# A nanobody against IsdG, one variant at a time

The surface our nanobody covers on IsdG, a heme-degrading monooxygenase from Bacillales, spans helices and beta strands, with aromatic side chains lying among lysines and arginines.

The target sequence: MVIVQNKTLITKGNGDLLVERFNKVGQIEHAEGFLGLEVLTNMKSKEQDEIVISTRWESKDDFYLWTKSQAFRDAHSGKNKRPDYIIGNEVSFFSVDVVRMPIAQAL

The starting nanobody: QVQLVESGGGLVQAGGSLRLSCAASGFTFGLLIMHWYRQAPGKEREWVAAIIDEIDLTHYADSVKGRFTISRDNAKNTVYLQMNSLKPEDTAVYYCNVLQMLNPEIPEEYWGQGTQVTVSA

Here is the predicted structure of the unmutated complex.
Amino acid sequence: MVIVQNKTLITKGNGDLLVERFNKVGQIEHAEGFLGLEVLTNMKSKEQDEIVISTRWESKDDFYLWTKSQAFRDAHSGKNKRPDYIIGNEVSFFSVDVVRMPIAQAL
Amino acid sequence: QVQLVESGGGLVQAGGSLRLSCAASGFTFGLLIMHWYRQAPGKEREWVAAIIDEIDLTHYADSVKGRFTISRDNAKNTVYLQMNSLKPEDTAVYYCNVLQMLNPEIPEEYWGQGTQVTVSA
């Protein structure tokens, strides 16, 4: 199980614009091996906004197959361009080696 | 300005080798998912190989597996395609393709202009 995190640095006060772009179900929810997407705001940033889009996958191959999919490539089509408020972006990859659940695990 | 410049194409005899390079410039940030494609005369463009170096991931089309090797020099932001045991069927224009991933749902896609590979019998 892997986590892929897209950390985006955004001009101060504009983080909500990126959050709103992900406040909906997309094609990624249909991808094989997709385990979830979370949009995270760093509560401590002062000079700029920091938004992390964190995805969870059964394997790194499942993540790759998503990036090769027509659904991912078709999202590029049309009039989308890089928003002016994006200052930086870094992608981090994590292997999930240990998972601990609450004793009364919800099903 | 993002630019992809392929080089290393040429004429080679069957059984020979070539090394293609794609120099990427103008990328400031984001994950780069790098590919090689090729297009033979009168045929549709086909995928050849992919690399995501950050997770040690490489993939190949069945037609080139075991003969071609994709690699990346992150310091030079350059992707390579080592082509060994070349066949006349490998004759094509080879294109560099980059998907720049700023978020997991919306890529930016870039193509090079291509480099010709011709394999004579």

Numbering runs sequentially along each chain and follows no antibody scheme. Every structure and outcome here is a computational prediction, with no experimental confirmation.

At the outset, the binder's CDR1 lies along the target from I86 to F93, CDR2 sits against the helix carrying target K60 and Y64, and CDR3 reaches target F22, W66 and F72. Each variant is built on, and compared with, the best design so far, which we call the working design.

## 1. L99F

We begin with L99F and its predicted consequence for complex formation: a loss. In CDR3, the leucine rests against target F72 and R73, whereas the phenylalanine reaches only F72. A rigid ring may fit this helical surface less well than a branched chain. The starting sequence remains our working design.

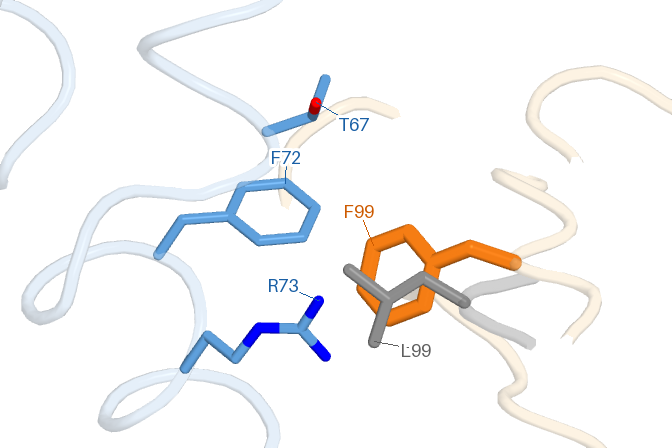
L99F, with the old side chain in gray, the new one in orange, and target T67, F72 and R73 in blue. Throughout, dashed lines are the polar contacts of just the one model drawn; the text goes by what most predictions agree on, which may be fewer bonds.

## 2. I106S

With I106S, the nanobody is predicted to be a better binder than the working design. This CDR3 position trades a contact with target R21 for one with A75. Meanwhile, binder P107 leaves target H76, and binder E108 loses its salt bridge to target R82. These contacts do not explain the gain, though a small polar residue may let the loop settle more comfortably. We carry I106S forward.

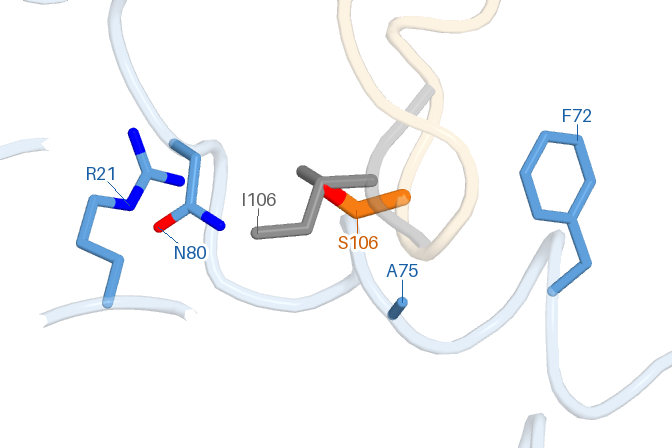
I106S, shown with target R21, F72, A75 and N80.

## 3. E105L

The computed binding outcome for E105L, set against the working design, is a loss. The CDR3 glutamate lies against target F22 and I28, close to the like charge of E29. Leucine removes that apparent repulsion but keeps only F22, and binder L102 stops nestling against target N89. Perhaps the glutamate's fit outweighs its electrostatic cost. It stays.

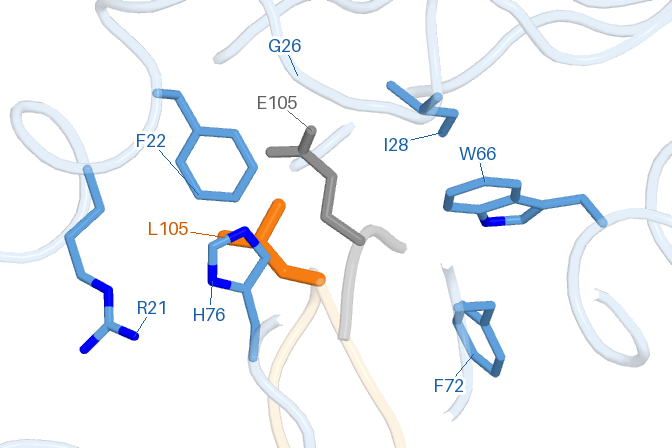
E105L among target residues including F22, I28, W66 and F72.

## 4. L57F+P104E

The expected effect of L57F+P104E is that binding gets much weaker. In CDR2, the phenylalanine keeps target Y64 but exchanges K60 for D61, and binder H59 loses its hydrogen bond to that aspartate. In CDR3, the proline sits among target F22, I53 and T55, its backbone hydrogen-bonded to W66; glutamate retains only I53. A charge in this largely nonpolar recess is plausibly costly, but we cannot separate the two mutations. Neither is kept.

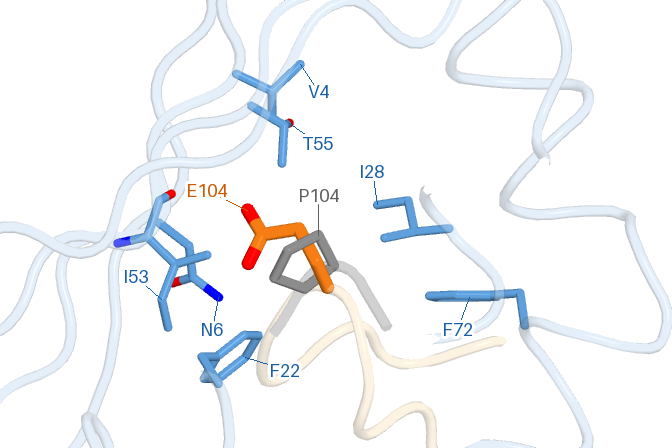
P104E with target residues including F22, I28, I53 and T55.

## 5. F29R+S106K

In the F29R+S106K variant, modelled recognition of the target is far poorer. The CDR1 phenylalanine lies across target R82 and the stretch from I86 to N89, while arginine merely grazes N89. The CDR3 lysine gives up target A75 for a glancing contact with D74, and the whole binder shifts. Losing the ring may unseat CDR1, although either mutation could contribute. We discard both.

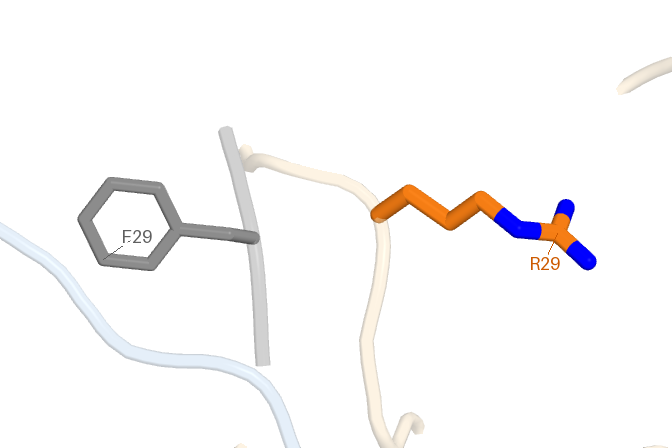
F29R, with the old binder laid onto the new pose and no target residue near enough to draw.

## 6. L57D+L102M

Next comes L57D+L102M, and its predicted consequence for the complex is a loss. The CDR2 aspartate forms a salt bridge with target K60, but leaves Y64 and sits near the like charge of D61. Nearby, binder I55 loses its hold on target K60. In CDR3, methionine adds target I86 while forfeiting the backbone hydrogen bond to N89. The new contacts apparently fail to repay those lost, and both leucines stay.

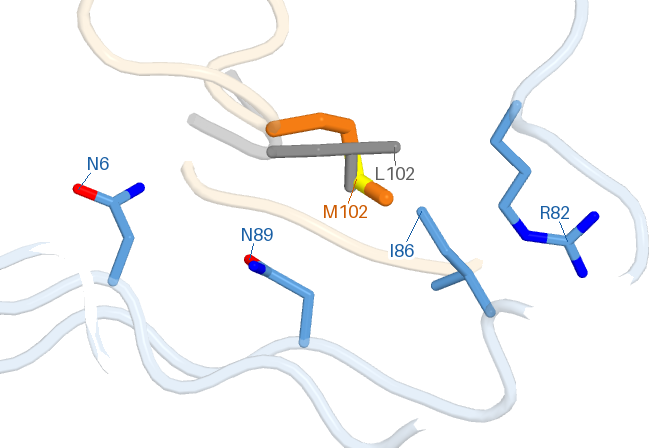
L102M beside target N6, R82, I86 and N89.

## 7. L31I

L31I is expected to make a poorer binder than the working design. This CDR1 leucine bridges target F63, on a helix, and V91 and F93, on a strand. Isoleucine holds the strand pair but misses F63, and binder M101 parts from target F72. The two side chains are similarly hydrophobic, so shape is the likely issue: branching nearer the backbone seems to shorten the useful reach. We keep leucine.

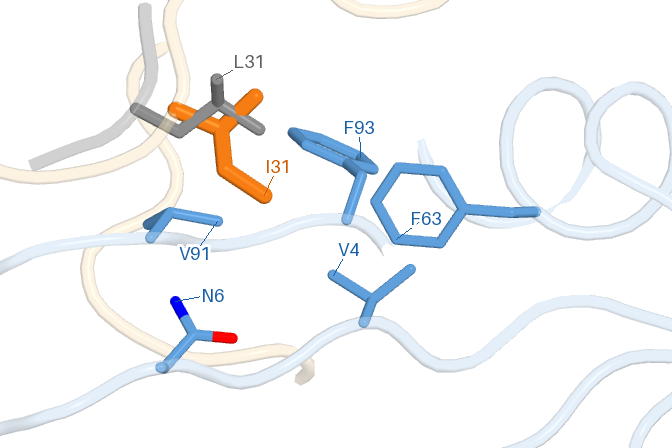
L31I with target residues including F63, V91 and F93.

## 8. N97Y+P104G

For N97Y+P104G, the computed outcome relative to the working design is a large loss. At the base of CDR3, tyrosine turns a faint contact with target R73 into a hydrogen bond. Glycine, however, surrenders the proline's contacts with target F22, I53 and T55 and the backbone bond to W66. It probably leaves a gap and loosens the loop, though the tyrosine's share is unknown. Neither goes forward.

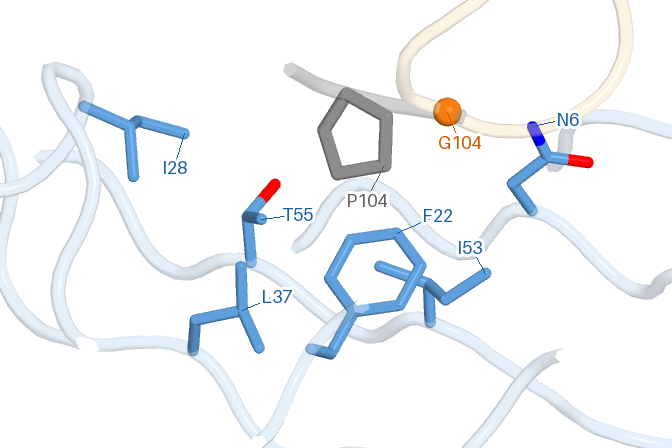
P104G amid target N6, F22, I28, L37, I53 and T55.

## 9. F29N

The predicted effect of F29N is weaker binding. Where the phenylalanine covers target R82 and I86 through N89, asparagine only brushes N89. Binder M101 gains a backbone hydrogen bond to that target residue, seemingly too little to compensate. This time position 29 changes alone, which supports the idea that the patch favors a broad nonpolar face. Phenylalanine stays.

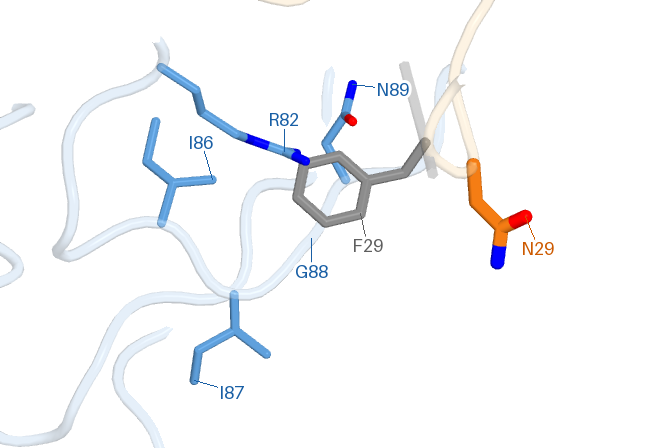
F29N alongside target R82, I86, I87, G88 and N89.

## 10. L31S+P104I

With L31S+P104I, recognition of the target is predicted to be much poorer. The small CDR1 serine keeps target V91 but loses both F63 and F93. In CDR3, isoleucine preserves target T55 and the backbone bond to W66, yet swaps F22 and I53 for I28. Lost hydrophobic contact in both loops offers a reasonable explanation, without telling us which matters more. The working design is unchanged.

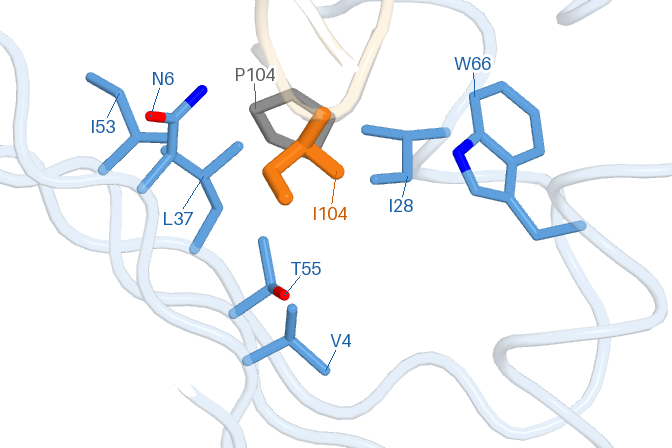
P104I with target residues including I28, I53, T55 and W66.

## 11. I55L

Now I55L, and its modelled consequence for complex formation: a loss. The CDR2 isoleucine touches target K60 and F93, and its backbone hydrogen-bonds to K60. Leucine preserves all of that and adds target F63. The contacts do not account for this result, a reminder that touching more need not mean fitting better. We retain isoleucine.

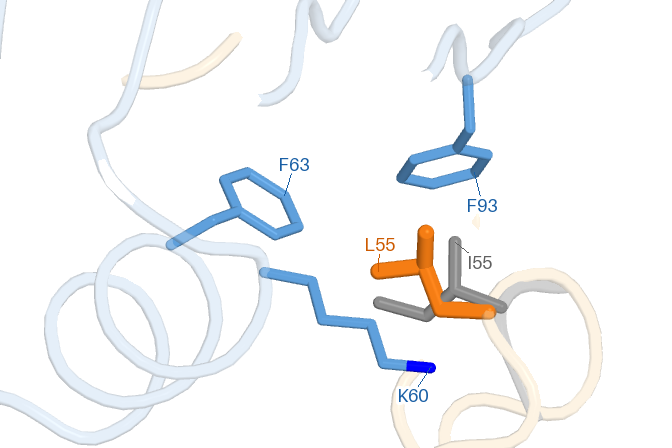
I55L next to target K60, F63 and F93.

## 12. L57H

L57H gives what is predicted to be a far poorer binder than the working design. The CDR2 leucine leans on target K60 and Y64. Histidine hydrogen-bonds to K60 but lets go of Y64, while binder I55 loses its backbone bond to target K60 and framework contacts rearrange. The aspartate variant shows the same two losses, suggesting that a nonpolar residue here helps seat CDR2 on the helix. Leucine stays.

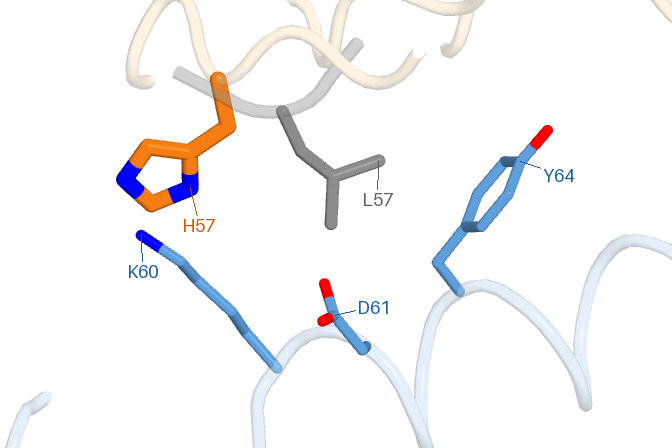
L57H facing target K60, D61 and Y64.

## 13. T28E

The computed binding outcome for T28E, compared with the working design, is a wash. The CDR1 threonine hardly reaches target R82, whereas glutamate makes a salt bridge with it. Binder S106 and P107 also pick up target H76. A salt bridge at the rim may earn little because water already accommodates both charges well. We do not adopt it.

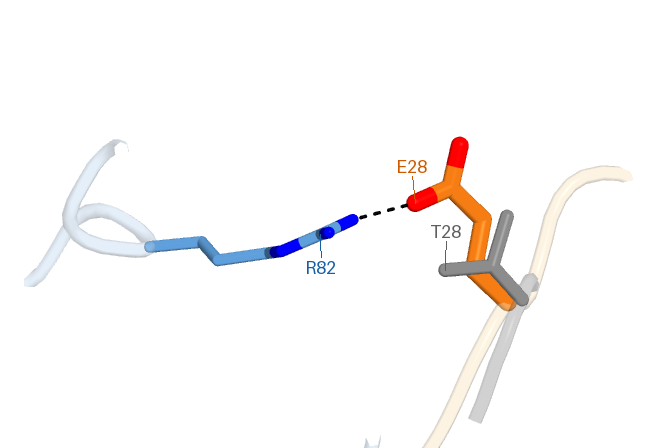
T28E and target R82.

## 14. I55N

The expected effect of I55N is that binding becomes much weaker. The prediction cannot place this variant reliably on the target, so we have no new contacts to read. The original isoleucine lies against target F93 and K60, and a short polar amide is presumably a poor partner for an aromatic ring and a lysine's hydrocarbon stem. We set it aside.

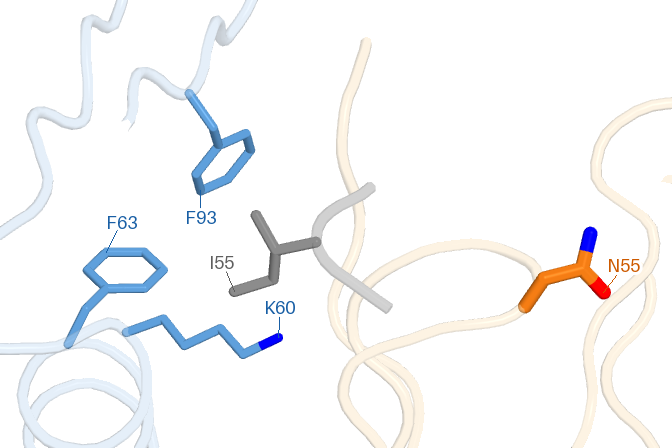
I55N laid onto the earlier design's pose, with target K60, F63 and F93.

## 15. L102Y+E105R

In the L102Y+E105R variant, predicted recognition of the target falls sharply. Both mutations lie in CDR3. Tyrosine touches target I86 in place of R82 and N89, and the backbone bond to N89 disappears. Arginine might seem a natural partner for target E29, but it leaves F22 and I28 and only skims H76 and N80. Binder N103 loses target F22 too. The bulkier pair may displace the loop, and we keep neither.

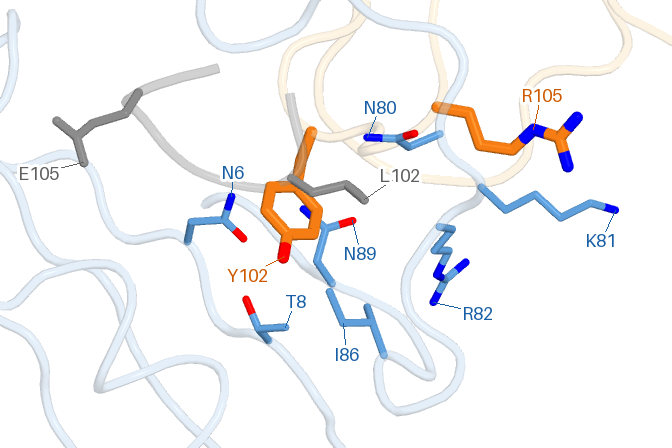
L102Y+E105R with target residues including N80, R82, I86 and N89.

## 16. T28R

For T28R, the predicted consequence for complex formation is essentially no difference. The threonine's slight contact with target R82 goes, and arginine finds no lasting partner. Since both charges are tolerated here, this CDR1 position probably lies outside the part of the interface that matters. Threonine remains.

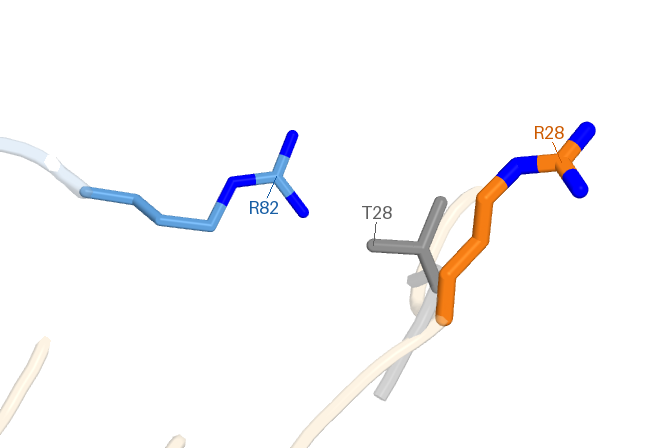
T28R, drawn with target R82.

## 17. L57P+L99E

With L57P+L99E, we have a binder predicted to be far poorer than the working design. No dependable binding arrangement emerges, so we can reason only from the old contacts: binder L57 with target K60 and Y64, and binder L99 with target R73. Proline may distort CDR2, and glutamate may be costly to bury even beside an arginine. Either could be responsible, and both are dropped.

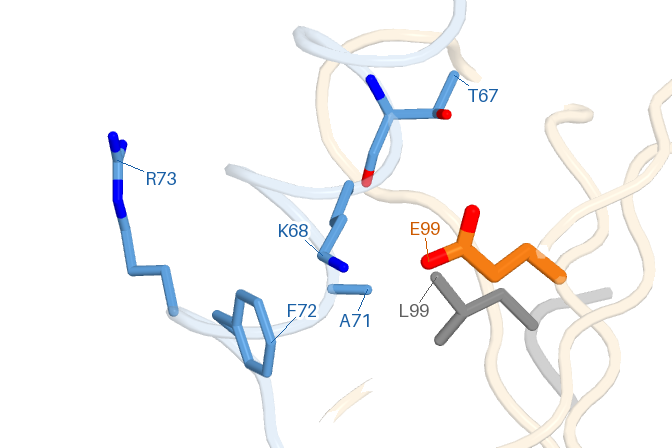
L99E, shown with target T67, K68, A71, F72 and R73.

## 18. M101L+P107A

The computed binding outcome for M101L+P107A, against the working design, is a gain. Locally, little changes in CDR3: leucine keeps the methionine's contacts with target F63 and F72, and alanine keeps F72 while releasing R73.

Elsewhere, binder G30 gains a backbone-to-backbone hydrogen bond with target N89, binder I33 meets target Y64, and binder E108 recovers its salt bridge to target R82. Binder L99 and L102 give up some contacts in exchange. The pair may let the loops settle more favorably, though neither mutation can be credited alone. We carry both forward.

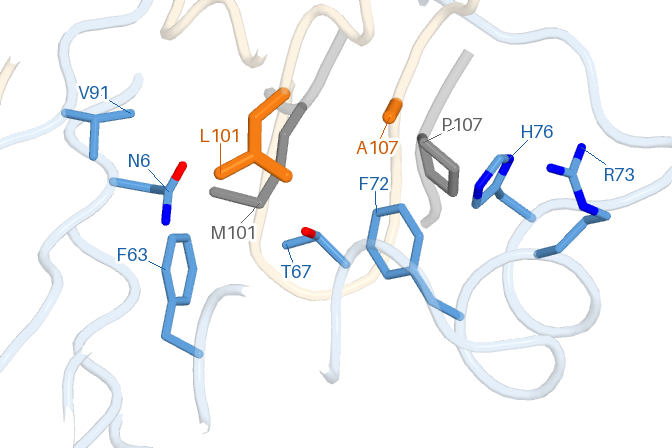
M101L+P107A with target residues including F63, T67, F72 and R73.

## The resulting design

The best design overall is I106S+M101L+P107A, with every change in CDR3. It is predicted to bind far better than the start, and confidence in its modelled interface is moderate.

Its sequence: QVQLVESGGGLVQAGGSLRLSCAASGFTFGLLIMHWYRQAPGKEREWVAAIIDEIDLTHYADSVKGRFTISRDNAKNTVYLQMNSLKPEDTAVYYCNVLQLLNPESAEEYWGQGTQVTVSA

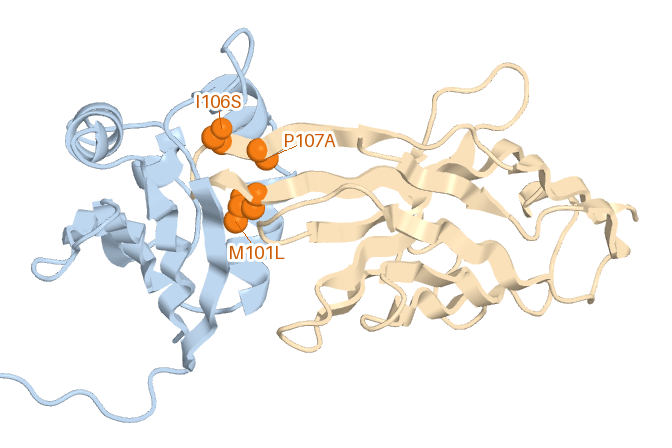
The whole final complex, with the target in pale blue, the binder in pale orange, and the side chains changed by I106S+M101L+P107A as orange spheres.

## What IsdG wants from a binder

The predictions favor closely fitted nonpolar side chains across all three loops. In CDR1, that means the ring of F29 over target I86 to N89, and L31 reaching target F63, V91 and F93. In CDR2, it means I55 against target K60 and F93, and L57 against target K60 and Y64. Shape matters as well as chemistry, since even exchanging leucine and isoleucine at binder position 31 or 55 is unfavorable.

In CDR3, they favor leucine over phenylalanine at 99, glutamate over leucine at 105, a small serine at 106, and the pairing of L101 and A107 around target F72. Binder P104, tucked against target F22, I53 and T55, and binder L102, bonded through its backbone to target N89, look worth preserving, although both are only ever changed alongside another mutation. Binder E108 and E109 complement target R82 and R73.

The predictions argue against polar replacements at binder positions 29, 55 and 57, and more tentatively against extra bulk in CDR3. Charge at binder position 28 buys nothing appreciable. On this surface, they favor keeping a good nonpolar fit over trading it for a new salt bridge or hydrogen bond.